# Shaping a minibinder against KdsC

The target is KdsC, the 3-deoxy-D-manno-octulosonate 8-phosphate phosphatase of Pseudomonadota, which helps make a sugar used in lipopolysaccharide. The site consists mostly of helices, with an adjoining loop near the C-terminus, and the binder is a 71-residue miniprotein. All structures and binding outcomes here come from computation, and none has been measured.

Target sequence: MVNKVIDNVLQKAKNIKLVIFDVDGVLTDGGLYFTDDGREMKKFNVKDGLGISLLIKYGIEVAVITGRNSVIVADRMRSLGVNHVYQGRLNKLETYENLKAALHIDDQQVAFVGDDVIDIPIMDKCGLPVAVADAHDAVIDKAFWVLGKKGGDGAARQVCDVLLSSQQIAVDGYEFTGRQ

Starting binder sequence: MKTLKEYMEIAKGGRFESLDPLLDLYVLARDNNNLEAMKLVVEQVKGFDLNMEMPRAVKIEAEEFVEEAEQ

The predicted pose of the binder on its target:
């Protein structure tokens, strides 16, 4: 199936220097998985991982901001090379503003991918607010771009692909300036 | 980054020794819709540890590309 992206999304995607993902419901399907002895499991999508690693390789910053605190998330993000990992954040907007200041970027250079109402304050400010296909209706209403894929099922990868394509980073003969 | 043509020549002449050139060739092959280059990615990835996430992801993606292109 051809992955369709409208011209208005591509226009905004060209300016993006940072993409921020929520974790649960965006990088995962939003399920809570526990063993009978109370240990938590999380399922991540390997295609999302490749997309995120490619963004970092080609110089687009990646961050996660999540309300939960999980060693699983920390280990996953480290394995992908994501250095901007903010956990235990109920006030995501405060973290968003601090991250922009640290990176010296403006709202219009930030994409945020969310699924639930806690994400709305950032989505109201950022340049490219994105909702996964199975996001809460209020989040979908706020999104500039509603994805065709669900959280944990390739949604994050779709964003990565559009960001890379819109910036023509991998055109033959293009000089790569990524950190890897 | 080397050009697609340069990476293809390197891939034909030997095995990539690290993930970085494999990822570059994969992205260049995909974004230039180059089937010959993607077939080289499929061959190159065989030399990587497929228990590692990134080589495994590249293998899956490259094989899907080749399969779709040859329908």

Each mutant is made from the best design so far and compared with it. Mutations are always in the binder.

## Helices 2 and 4 and the N-terminus

What happens on changing arginine 30 to methionine and alanine 57 to glutamine? Arg30, on helix 2, forms a salt bridge with target Asp161 but sits near the like-charged Arg157. Ala57, on helix 4, touches target Leu50.

Prediction: The mutant outperforms the start in silico, and both mutations are kept. Met30 has no steady partner, while Gln57 lies against target Val46, Lys47 and Leu50. Relief of charge repulsion, broader packing or both may outweigh the losses, which include binder Tyr26's hydrogen bond to target Arg157.

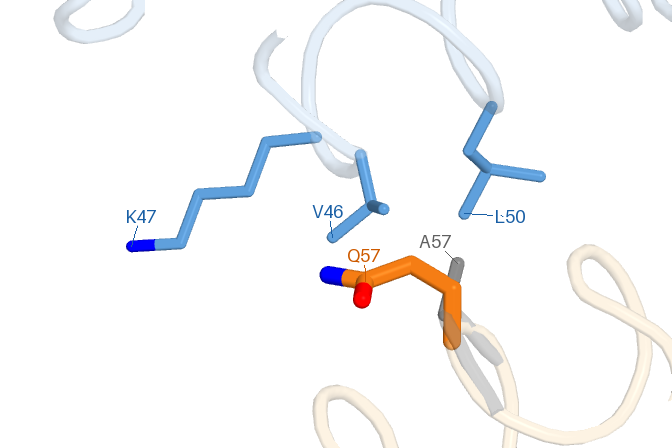
Alanine 57 to glutamine, with the old side chain gray, the new one orange, and target Val46, Lys47 and Leu50 blue. The close-ups each come from a single predicted structure, whose polar contacts are dashed; the discussion ignores those that don't recur across predictions.

How does methionine 54 to lysine fare? Met54, on helix 4, rests against target Gly49 and Leu50.

Prediction: It underperforms by a wide margin, with no reliable placement on the target. Burying a charge against this nonpolar patch is probably costly.

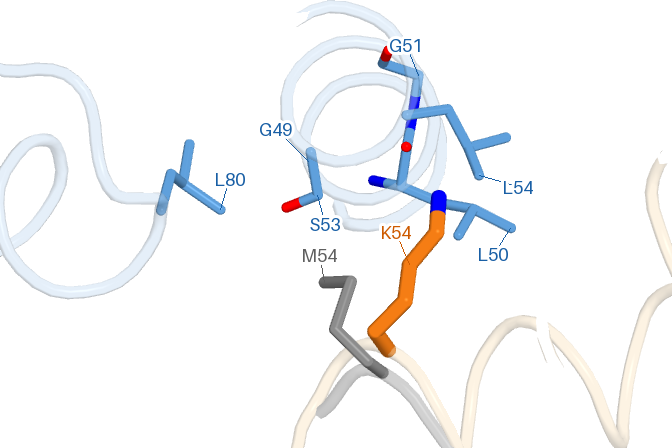
Methionine 54 to lysine, overlaid on the earlier pose near target Gly49, Leu50 and Ser53.

What follows from methionine 1 to glutamine plus aspartate 20 to glutamate? The N-terminal Met1 touches target Tyr58 and Ala170, and Asp20 on helix 2 pairs with target Lys57.

Prediction: The pair greatly underperforms, leaving the binding mode uncertain. Glutamine may weaken nonpolar packing, or the longer glutamate may misplace its charge.

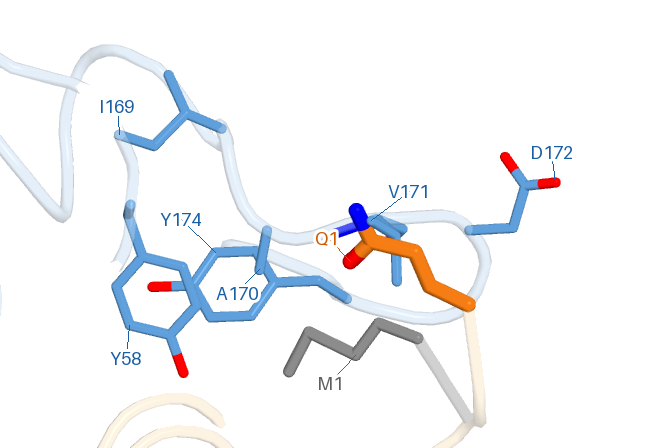
Methionine 1 to glutamine, overlaid on the earlier pose near target Tyr58 and Ala170.

Binder Val58, on helix 4, sits against target Leu50. What does valine 58 to tyrosine do?

Prediction: This mutant underperforms badly in silico and yields no convincing complex. The ring is probably too large for the space.

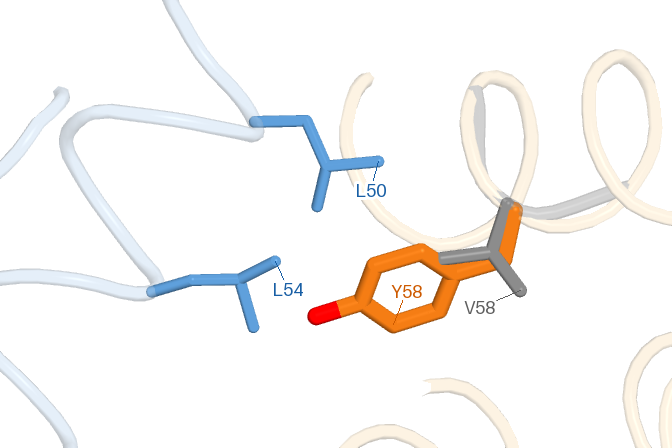
Valine 58 to tyrosine, overlaid on the earlier pose near target Leu50 and Leu54.

What about valine 27 to serine with glutamine 57 to valine? Val27, on helix 2, meets target Leu54 and Tyr58, while Gln57 spans target Val46, Lys47 and Leu50.

Prediction: Together they underperform heavily, and the binder's position is unresolved. Serine offers less nonpolar surface and valine has less reach, so either could be responsible.

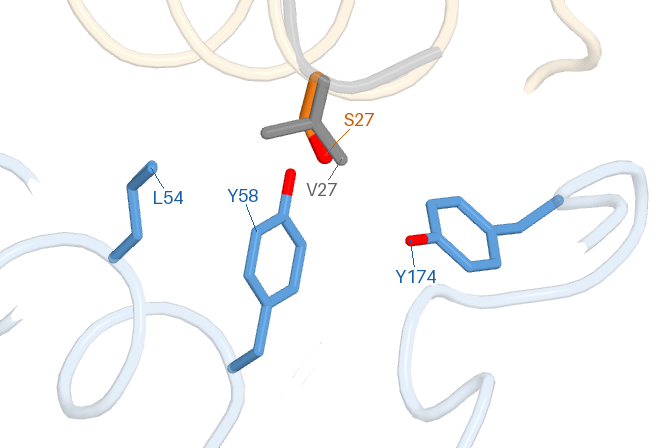
Valine 27 to serine, overlaid on the earlier pose near target Leu54 and Tyr58.

How does valine 58 to tryptophan fare at the binder's contact with target Leu50?

Prediction: It strongly underperforms, with no dependable binding mode. Taken with the tyrosine result, this suggests little room for an aromatic ring.

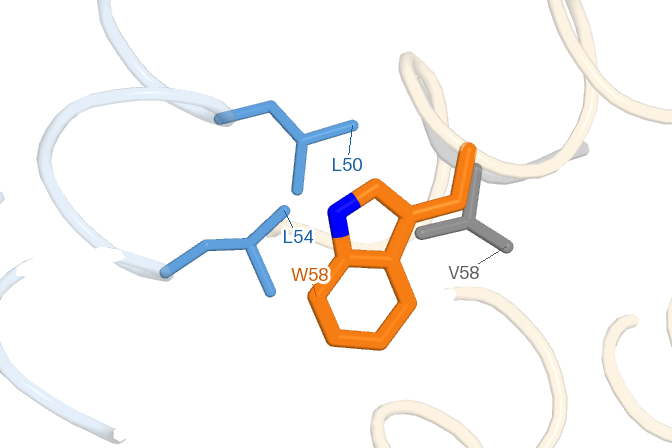
Valine 58 to tryptophan, overlaid on the earlier pose near target Leu50 and Leu54.

## Acidic positions on the two helices

Binder Asp24, on helix 2, forms a salt bridge with target Lys57 and a hydrogen bond with target Tyr58. What comes of aspartate 24 to leucine?

Prediction: The mutant underperforms severely and cannot be placed with confidence. Leucine can make neither polar interaction, which is the likely cause.

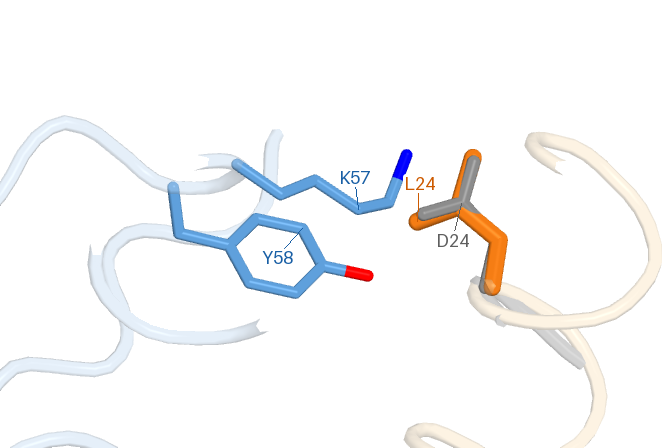
Aspartate 24 to leucine, overlaid on the earlier pose near target Lys57 and Tyr58.

What is the effect of glutamate 53 to tyrosine? Glu53, on helix 4, touches target Val46 and pairs with target Arg76.

Prediction: In silico it greatly underperforms, and no well-defined complex emerges. Losing the salt bridge probably matters, though the ring's bulk may also contribute.

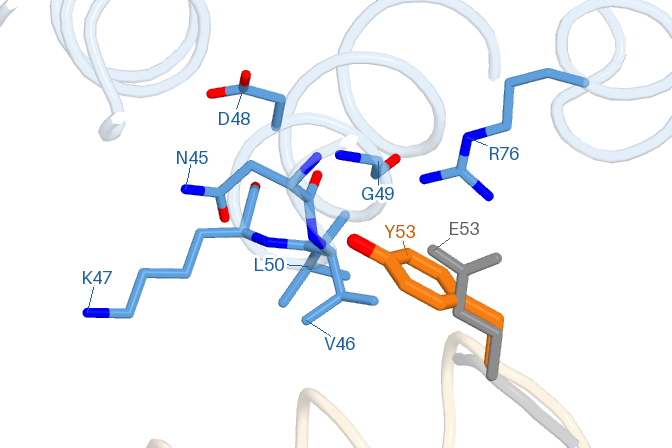
Glutamate 53 to tyrosine, overlaid on the earlier pose near target Val46 and Arg76.

Binder Asp31, on helix 2, only grazes target Ser165. What comes of aspartate 31 to phenylalanine?

Prediction: It outperforms the best design so far by a wide margin and is carried forward. Phe31 nestles against target Asp161, Leu164, Ser165 and Ala170. The ring likely buries surface that aspartate leaves uncovered, and removing a negative charge near Asp161 may help too.

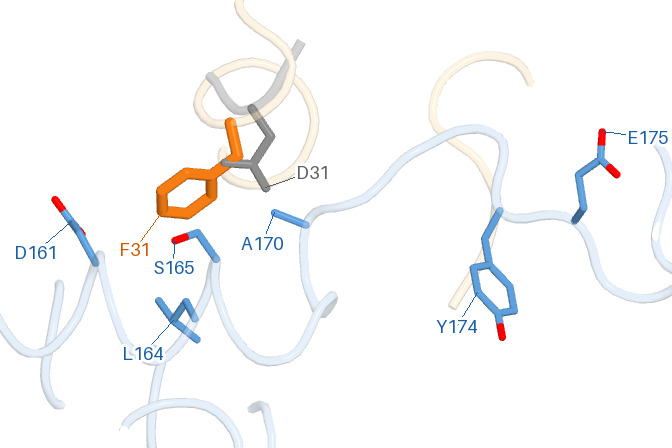
Aspartate 31 to phenylalanine, beside target Asp161, Leu164, Ser165 and Ala170.

## The nonpolar face and its neighbors

What happens with leucine 23 to asparagine and valine 27 to glutamate? On helix 2, Leu23 contacts target Leu54 and Lys57, and Val27 now contacts target Leu54 and Ala170.

Prediction: The double mutant underperforms sharply, with no credible arrangement on the target. Polar side chains probably make a poor cover for target Leu54, although their separate effects are unknown.

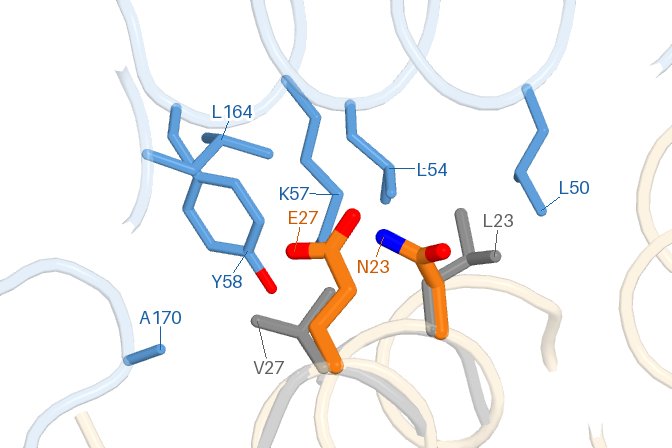
Leucine 23 to asparagine and valine 27 to glutamate, overlaid on the earlier pose near target Leu54, Lys57 and Ala170.

How do phenylalanine 31 to valine and glutamine 57 to phenylalanine fare together? Phe31 covers the patch around target Leu164, and Gln57 now touches target Val46 and Leu50.

Prediction: They underperform badly, and the modelled complex is unreliable. Valine may underfill one site, or phenylalanine may crowd the other.

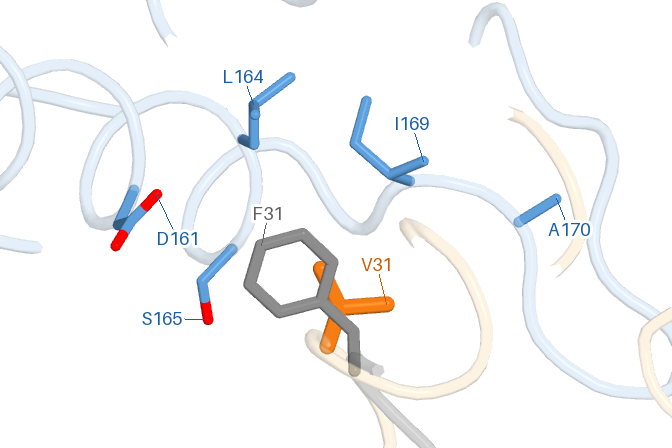
Phenylalanine 31 to valine, beside target Asp161, Leu164, Ser165 and Ala170.

Binder Met1 leans on target Tyr58, and binder Asp20 still pairs with target Lys57. What about methionine 1 to tryptophan with aspartate 20 to leucine?

Prediction: This combination strongly underperforms in silico, without a clear binding mode. Leucine cannot form the salt bridge and tryptophan may fit poorly, but neither effect is isolated.

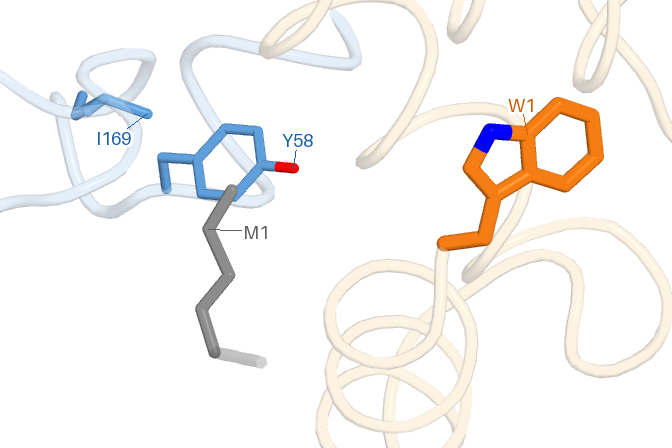
Methionine 1 to tryptophan, overlaid on the earlier pose near target Tyr58 and Ile169.

What follows from leucine 4 to isoleucine plus methionine 54 to isoleucine? Leu4, on helix 1, makes a backbone hydrogen bond with target Asp172, and Met54 touches target Leu50.

Prediction: The mutant outperforms the best design so far, and both mutations stay. Ile4 keeps the hydrogen bond and also presses against Asp172, Ile54 meets target Leu50 and Ser53, and binder Tyr26 gains contact with Leu50. Closer packing from either mutation could explain the gain.

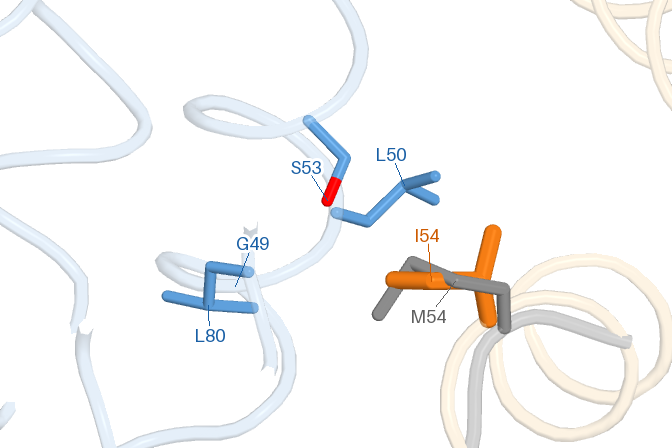
Methionine 54 to isoleucine, beside target Gly49, Leu50, Ser53 and Leu80.

## The target's C-terminal loop and the interface rim

Binder Leu28, on helix 2, lightly brushes the target loop from Ile169 to Asp172. What does leucine 28 to phenylalanine do?

Prediction: It underperforms in silico. Phe28 reaches target Gly173 and Phe176, and binder Val27 regains target Tyr58. However, binder Met1 loses Tyr58 and binder Ile4 loses its hold on Asp172, suggesting that the ring displaces more useful contacts than it adds.

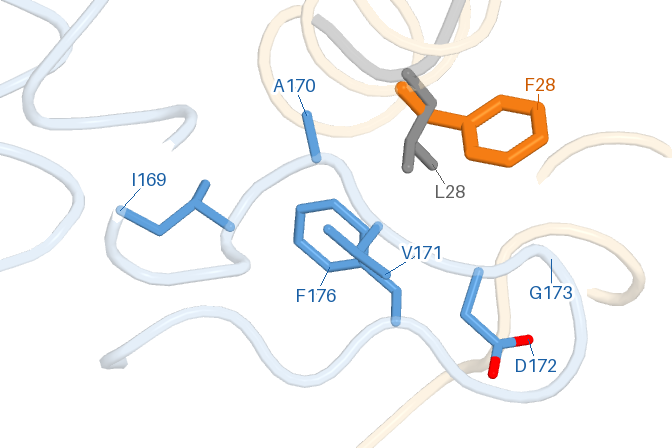
Leucine 28 to phenylalanine, beside target Asp172, Gly173 and Phe176.

What is the effect of isoleucine 4 to leucine with lysine 5 to glutamate? Ile4 touches and hydrogen-bonds to target Asp172, while its helix 1 neighbor Lys5 has no steady target partner.

Prediction: The pair underperforms, and neither new residue holds a lasting contact. Glu5 might repel Asp172, or leucine might pack less well. Because Leu4 makes the hydrogen bond in earlier designs, leucine alone is no clear explanation for its loss.

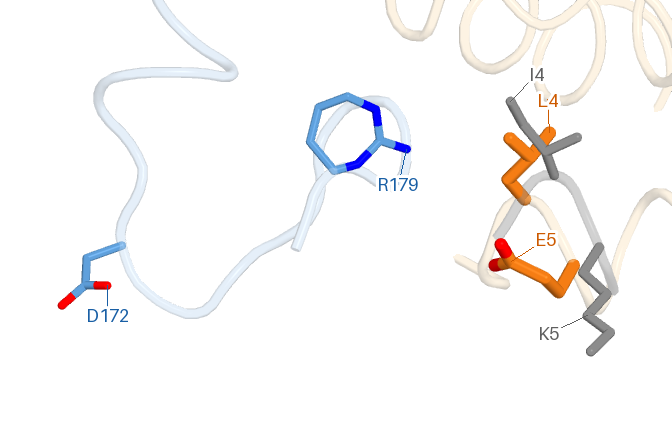
Isoleucine 4 to leucine and lysine 5 to glutamate, with target Asp172 and Arg179.

How do aspartate 24 to methionine and leucine 28 to isoleucine fare? Asp24 makes polar contacts with target Lys57 and Tyr58, and Leu28 skims the target loop.

Prediction: They underperform by a large margin. Met24 merely rests on Lys57, Ile28 has no steady contact, and binder Met1 and Ile4 lose target Tyr58 and Asp172, respectively. The missing carboxylate is a likely cause, though Ile28 may contribute.

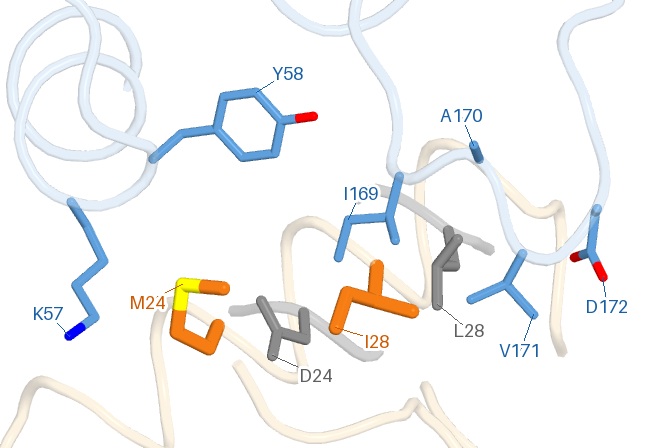
Aspartate 24 to methionine and leucine 28 to isoleucine, with target Lys57, Tyr58 and Ile169 to Asp172.

What about aspartate 24 to valine with methionine 30 to aspartate? Asp24 engages target Lys57 and Tyr58, whereas Met30 only just reaches target Arg157.

Prediction: The mutant greatly underperforms, and its placement is uncertain. Any attraction between Asp30 and Arg157 apparently cannot offset the loss of Asp24, and target Asp161 might repel the new charge.

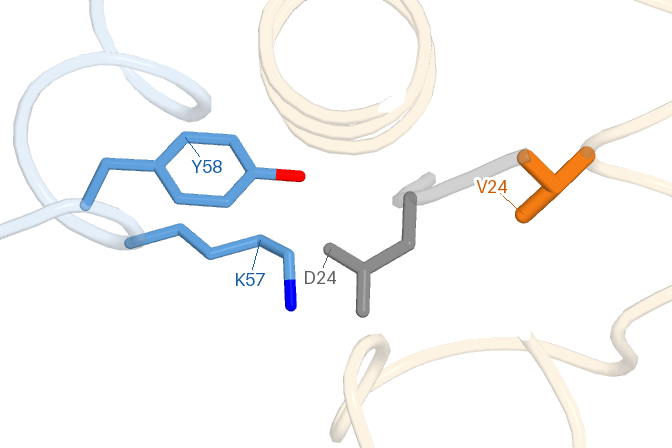
Aspartate 24 to valine, overlaid on the earlier pose near target Lys57 and Tyr58.

Binder Met52 lies in a loop, with no persistent target contact. What does methionine 52 to alanine do?

Prediction: It roughly matches the best design so far in silico and is not kept. Ala52 also lacks a partner, so this side chain probably matters little to the interface.

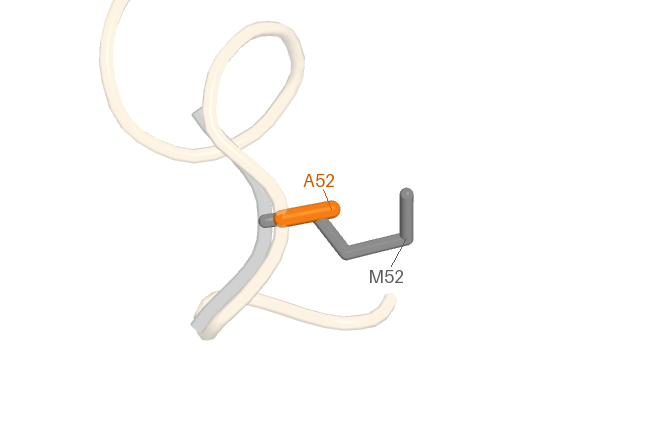
Methionine 52 to alanine, with no target residue close enough to draw.

## The whole interface

The best design overall far outperforms the start in silico, and its interface is predicted with confidence. It carries leucine 4 to isoleucine, arginine 30 to methionine, aspartate 31 to phenylalanine, methionine 54 to isoleucine and alanine 57 to glutamine.

Final binder sequence: MKTIKEYMEIAKGGRFESLDPLLDLYVLAMFNNNLEAMKLVVEQVKGFDLNMEIPRQVKIEAEEFVEEAEQ

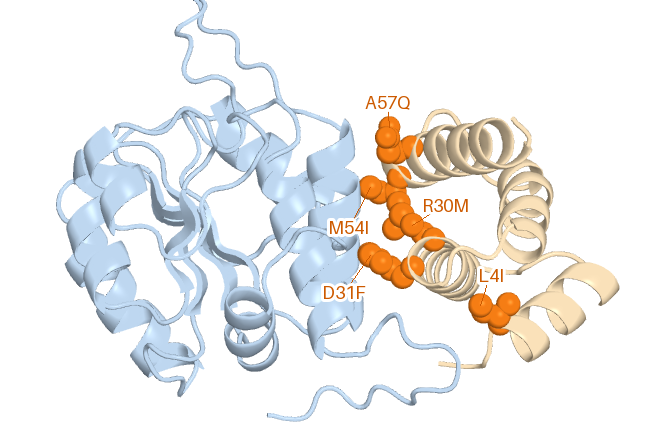
The final complex, with the target pale blue, the binder pale orange and side chains that differ from the start as orange spheres.

The predictions favor nonpolar cover over target Leu50 and Leu54, supplied by binder Leu23, Tyr26, Val27, Ile54 and a compact Val58, with Gln57 reaching toward target Val46. The clearest single gain is an aromatic ring at binder position 31, against target Leu164 and its neighbors.

Around this core, they favor acidic side chains facing the target's positive charges: binder Asp24 at target Lys57 and Tyr58, and binder Glu53 at target Arg76. Binder Asp20 and Glu61 also form salt bridges, with target Lys57 and Arg157 respectively. Their individual worth is untested, as is that of the binder's neutral Met30 and of Ile4 against target Asp172.

The predictions disfavor lysine at binder position 54, large rings at 58, polar replacements at 23 and 27 together, and loss of the acids at 24 or 53. They also weigh against extra bulk at position 28, where new contacts come at the expense of those made by the binder's N-terminus.